Researcher: The target is a UspA domain-containing protein from Eubacteriaceae.

Target sequence: MKKILIPVDGSEYSDKALESGKKLAKAFDSKVILVHVKDVRFPLYPYEPGNVVDMGSTLQQLVDAAGTHSQKILDKSKEYFADMIDSVETIELEGDPANRLIKFINENDDIDLVIMGSVGISGGIQSFILGSVTNKVLHHIKKPVMVVR

Starting minibinder: SFEERMEKLAELYDKLGDLIDEDVFIIAKDNGVFLILAPPKTAKKIIKTLKKDIEKGSKYEVKVISNN

Folding the sequences together gives this model.
């Protein structure tokens, strides 16, 4: 267990993955890659009627805000690892979160484990409730996975 | 299928109960193998709890690994 990948999106579910990932990385002296995918394909668009918006400047402001948000997520995620920071790398990707993660994971053979969080466990026959990104990623990768509740 | 693997993973979490809080990690491989990593004392408890899952020559293989 040399290299662990933890995709992060700032949600409480990715935060659970960080907590478990840190414990595992300490136990095996692993390197950790924290990955966030910045999704600029769907910028926030003002829908308030009556205002003319300079779309060039507004688009740049939305792109800048997405970059700032992405960096805040990575910085907060990195703080979970403050006591082992020399073993942690952060990577920002851009695109559709699920497809870009799948591509990154499949292109990097040295990743030994992918850790992702779940929304919960459904009743009846116990199964994980997975978000759409997690579901798609786990369907399309062949790496060992840990799904944290 | 992927769904069946996720159901088995959830089943393992359920069967282990509070043992999960004892530095236990469950790793699902795409070949139907489930690895359970735990400290030595906890690993012995897990083996007893999951005896049927480990002894069965089933569709899914469960291996318990004691970490030092």

All structures and outcomes here are computed predictions rather than laboratory measurements.

What happens with Ala28→Arg and Lys29→Ala in the binder's first strand? Ala28 makes a backbone hydrogen bond with target Val145, and Lys29 rests against target Pro144.

Modeller: Computed binding goes down sharply, and no reliable pose emerges. Arginine may suit this largely nonpolar stretch poorly, but either substitution could be responsible.

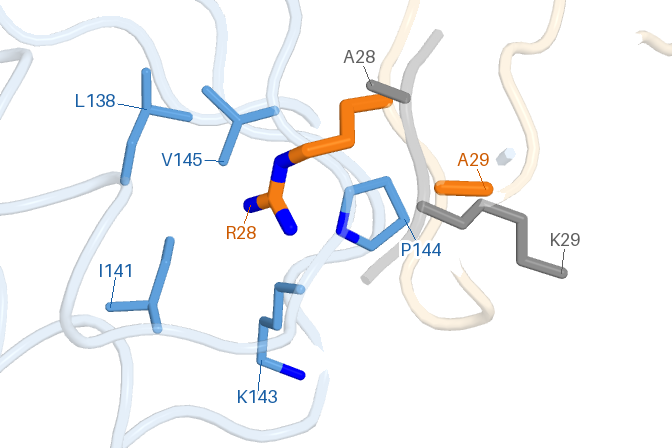
Ala28→Arg and Lys29→Ala near target Pro144 and Val145, with old side chains gray, new ones orange and target residues blue. The close-ups each come from a single predicted structure, whose polar contacts are dashed; the discussion ignores those that don't recur across predictions.

Researcher: What about Met6→Lys and Tyr13→Phe in the binder's first helix? Met6 grazes target Phe128 and Leu130. Tyr13 contacts target Phe128 and Arg149 and hydrogen-bonds to the backbone of target Val147.

Modeller: This candidate is a much poorer predicted binder. Phe13 keeps the packing but loses the hydrogen bond, while Lys6 only brushes target Leu130 and Asn135. The missing hydroxyl or the charge beside a hydrophobic patch could matter.

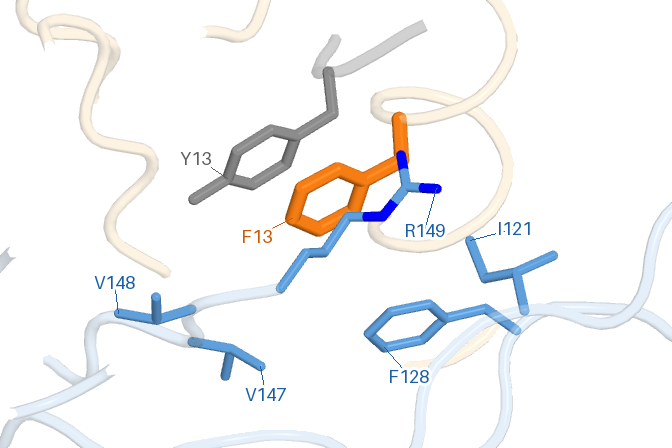
Tyr13→Phe beside target Phe128, Val147 and Arg149.

Researcher: And Met6→His with Ile27→Val? Met6 makes only glancing contact, while Ile27 sits against target Leu113, Pro144 and Met146.

Modeller: Predicted affinity decreases greatly. Val27 keeps the same partners, and His6 meets target Phe128, Leu130 and His139 and hydrogen-bonds to target Asn135. However, binder Phe2 and Ala10 lose contacts. Histidine may displace its neighbors, or valine may fill its space less well.

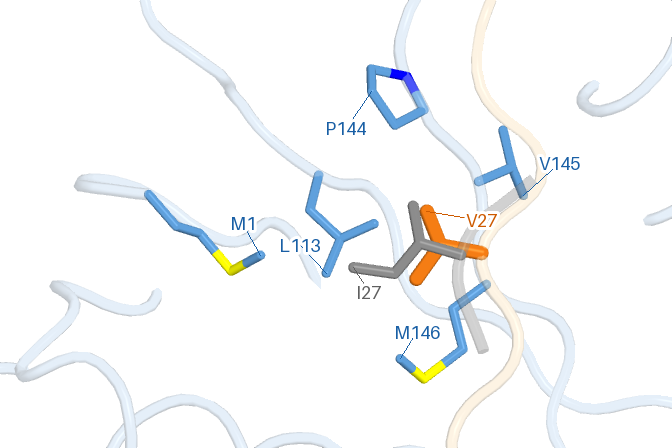
Ile27→Val against target Leu113, Pro144 and Met146.

Researcher: How do Phe2→Leu and Asp14→Asn fare? Phe2 lies against target Leu130, Leu138 and His139, and Asp14 against target Gln126.

Modeller: Computed binding is about unchanged, so the starting design remains the parent. Leu2 still reaches target Leu138 and His139, while Asn14 only skims target Gln126. A smaller hydrophobic side chain seems adequate at position 2.

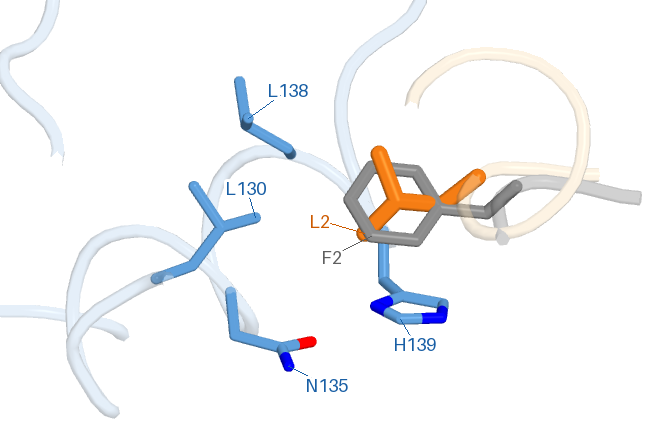
Phe2→Leu near target Leu130, Leu138 and His139.

Researcher: Suppose Phe2→His changes that same contact, alongside Ile26→Met. Ile26 hardly reaches target Val145 and Met146.

Modeller: The pair is predicted to diminish binding severely, leaving the binder's placement uncertain. Histidine may be too polar for the target's leucines.

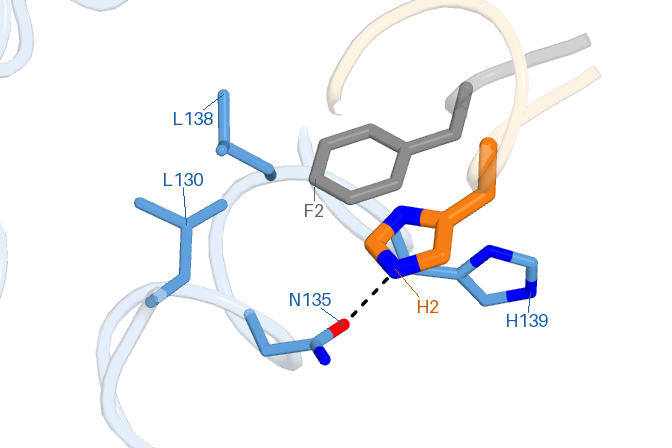
Phe2→His near target Leu130, Leu138 and His139.

Researcher: What if the peripheral Ile26→Met comes with Leu37→Phe instead? Leu37, in the binder's second strand, touches target Phe28.

Modeller: Predicted affinity holds roughly steady, and the parent stays. Phe37 still meets target Phe28, and Met26 remains marginal. That tolerance suggests histidine was the problem in the previous candidate.

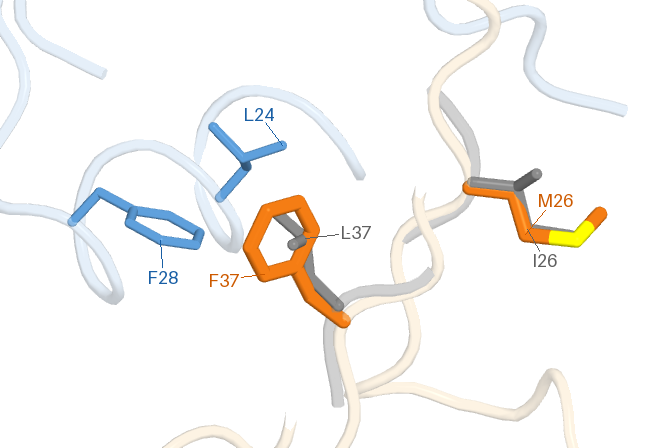
Leu37→Phe and Ile26→Met, with target Leu24 and Phe28.

Researcher: Consider Phe2→His with Ile27→Met. Phe2 covers the patch around target Leu138, and Ile27 the one around target Leu113.

Modeller: They are expected to reduce affinity substantially, and the complex has no dependable structure. Histidine is again a suspect, so methionine's own effect is unclear.

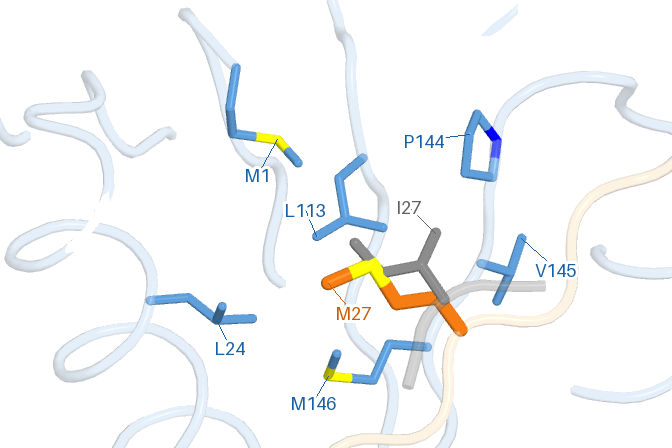
Ile27→Met among target Leu113, Pro144 and Met146.

Researcher: What comes of Phe25→Tyr and Ile27→Thr? Phe25 lies on target Lys23, Leu24 and Met146, the last of which Ile27 also touches.

Modeller: Computed binding goes down steeply, with no trustworthy pose. Both substitutions bring hydroxyls to a mostly hydrophobic surface, where shedding water may be costly.

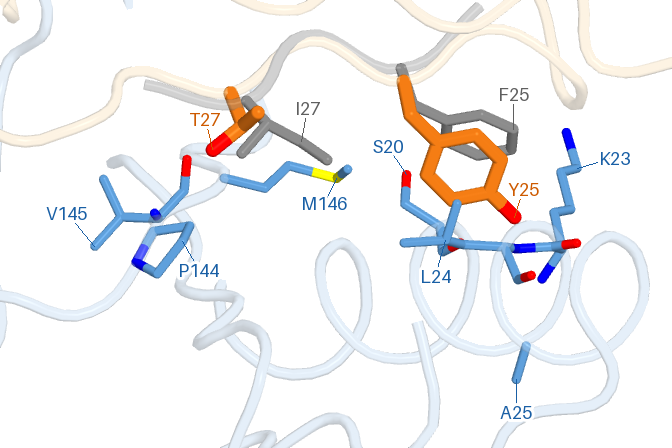
Phe25→Tyr and Ile27→Thr overlaid on the parent's pose, near target Lys23, Leu24 and Met146.

Researcher: And Leu9→Arg with Tyr13→Trp? Both original residues contact target Phe128, and Leu9 also meets target Val147.

Modeller: The result is a far poorer predicted binder that cannot be placed reliably. A buried charge, an oversized ring or both might disrupt the helix's fit.

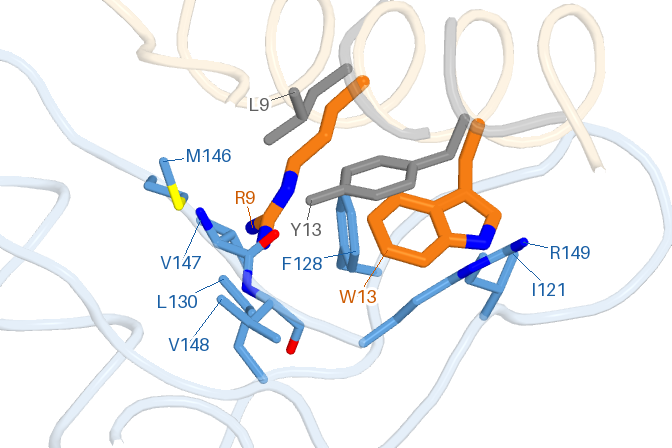
Leu9→Arg and Tyr13→Trp overlaid on the parent's pose, near target Phe128, Val147 and Arg149.

Researcher: How about Glu11→Asn and Ile27→Trp? Glu11 just grazes target Gln126, while Ile27 nestles among target Leu113, Pro144 and Met146.

Modeller: Predicted affinity decreases markedly, and the bound arrangement is unresolved. Since Glu11 makes so little contact, crowding by tryptophan seems the likelier cause.

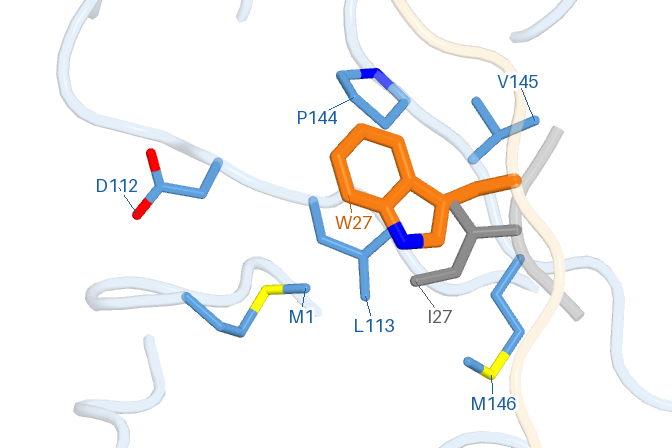
Ile27→Trp overlaid on the parent's pose, near target Leu113, Pro144 and Met146.

Researcher: What do Ala10→Met and Ala28→Gly do? Ala10 faces target Gln126, Ser127 and Phe128, and Ala28 pairs with the backbone of target Val145.

Modeller: They are predicted to diminish binding greatly. Met10 retains only target Phe128. Gly28 keeps the backbone bond, but binder Leu9 and Lys29 lose contacts. Glycine may loosen the strand, although methionine could also contribute.

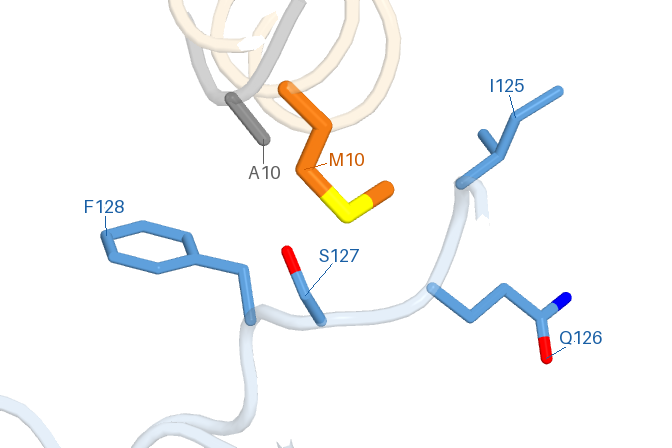
Ala10→Met beside target Gln126, Ser127 and Phe128.

Researcher: What about Asp30→Pro and Ser66→Lys, both in binder loops? Asp30 touches target Lys142, while Ser66 has no consistent partner.

Modeller: Computed binding goes up, and this candidate becomes the parent. Pro30 spans target Lys142, Lys143 and Pro144, while Lys66 makes no lasting contact. Elsewhere, binder Glu22 gains a salt bridge to target Lys23. Proline's rigid ring may fit and steady the loop, though its effect is not isolated.

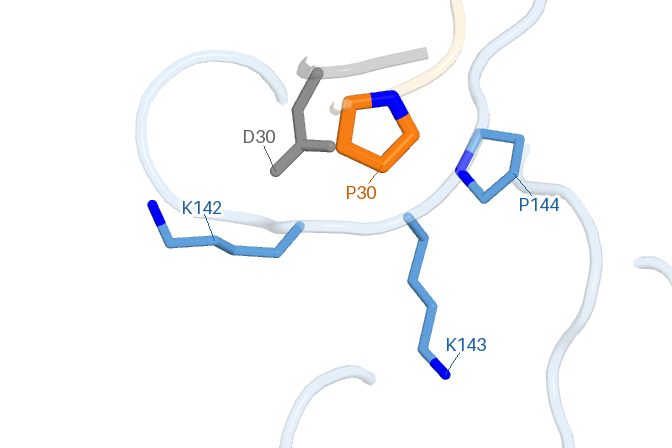
Asp30→Pro against target Lys142, Lys143 and Pro144.

Researcher: On that parent, how do Tyr13→Phe and Phe25→Tyr fare? Tyr13 contacts target Ile121, Phe128, Val147 and Arg149, and Phe25 target Ser20, Lys23, Leu24 and Met146.

Modeller: They are expected to reduce affinity sharply. The binder shifts: Phe13 loses the hydrogen bond and leaves target Ile121 and Phe128, while Tyr25 retains only target Met146. Removing one hydroxyl or adding the other may unsettle the aromatic packing.

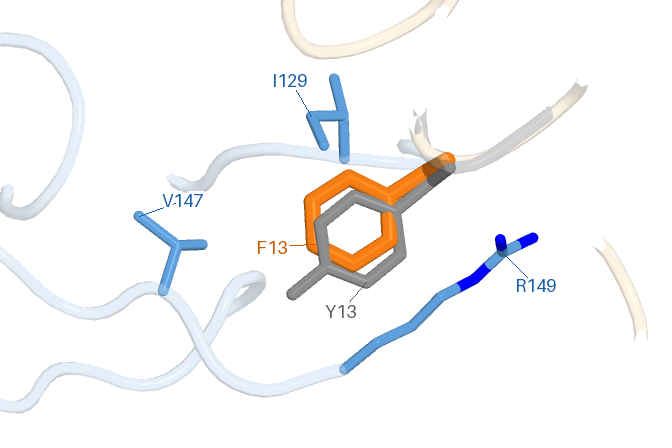
Tyr13→Phe near target Val147 and Arg149, with the parent overlaid on the new pose.

Researcher: And Ala10→Arg with Phe25→Trp? Ala10 lies on the target's Gln126–Phe128 loop, and Phe25 against the target helix carrying Lys23.

Modeller: Predicted affinity is much the same, so neither is kept. Arg10 hydrogen-bonds to the backbone of target Phe128, and Trp25 holds target Lys23, Leu24 and Met146. Both sites appear to have room, though opposing effects could cancel.

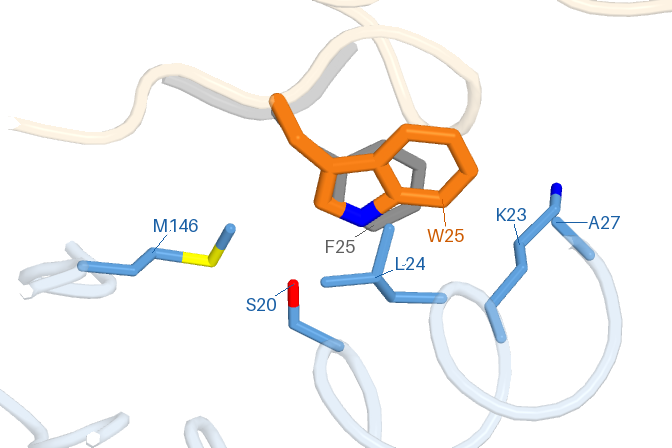
Phe25→Trp against target Lys23, Leu24 and Met146.

Researcher: What follows from Leu19→Glu and Ala28→Pro? Leu19 has no regular target contact, and Ala28 bonds to the backbone of target Val145.

Modeller: Computed binding goes down heavily, without a credible pose. Proline lacks an amide hydrogen and tends to distort strands, so it probably disrupts that pairing. Glu19 might also disturb the binder's fold.

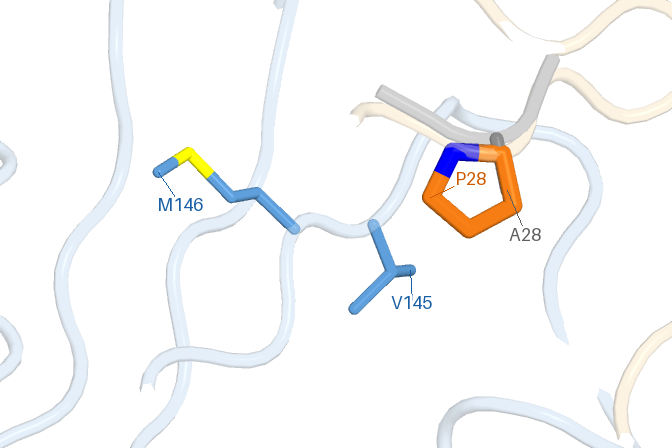
Ala28→Pro beside target Val145 and Met146.

Researcher: How about Ala10→Gly and Ala28→Met? These alanines meet the target's Gln126–Phe128 loop and Val145 backbone, respectively.

Modeller: This is a better predicted binder, and both substitutions are carried forward. Met28 keeps the backbone bond and adds packing against target Val145. Gly10 only brushes the loop, while binder Met6 settles onto target Phe128 and Leu130. These gains may outweigh the losses, which include binder Tyr13's hydrogen bond, but neither substitution can be credited alone.

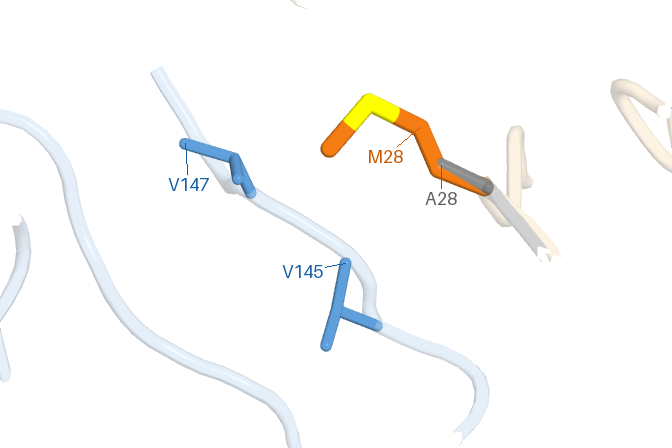
Ala28→Met beside target Val145 and Val147.

Researcher: Which design is best overall?

Modeller: The best predicted binder carries Ala10→Gly, Ala28→Met, Asp30→Pro and Ser66→Lys: SFEERMEKLGELYDKLGDLIDEDVFIIMKPNGVFLILAPPKTAKKIIKTLKKDIEKGSKYEVKVIKNN

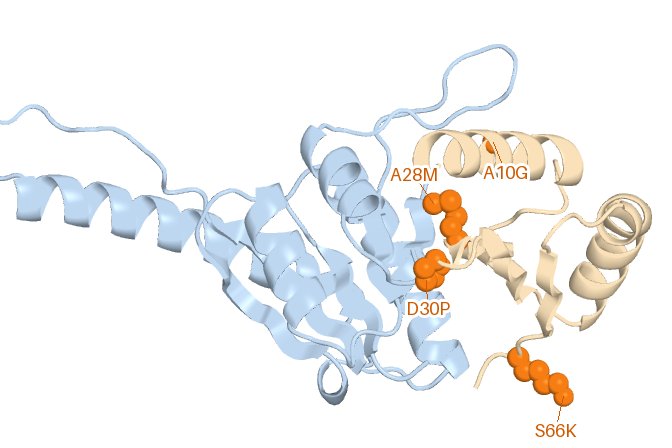
The final complex, with the target pale blue, the binder pale orange and side chains changed from the start as orange spheres.

Researcher: What does this target want from a binder?

Modeller: The predictions favor a strand paired with target Val145 and flanked by hydrophobic contacts. On the binder, that means phenylalanine or tryptophan at 25, isoleucine at 27, methionine at 28 and proline in the loop at 30. Leucine or phenylalanine at 37 covers target Phe28, and binder Glu22 complements target Lys23.

Along the binder's helix, they favor phenylalanine or leucine at 2, with Met6, Leu9 and Tyr13 around target Phe128. Tyr13 seems worth keeping, although its hydrogen bond is evidently dispensable. Position 10 is glycine in the best design but need not be small.

Because the substitutions come in pairs, the cautions are tentative. The predictions discourage histidine at 2 or 6, positive charge at 6 or 9, tyrosine at 25, replacing Ile27, and arginine, glycine or proline at 28.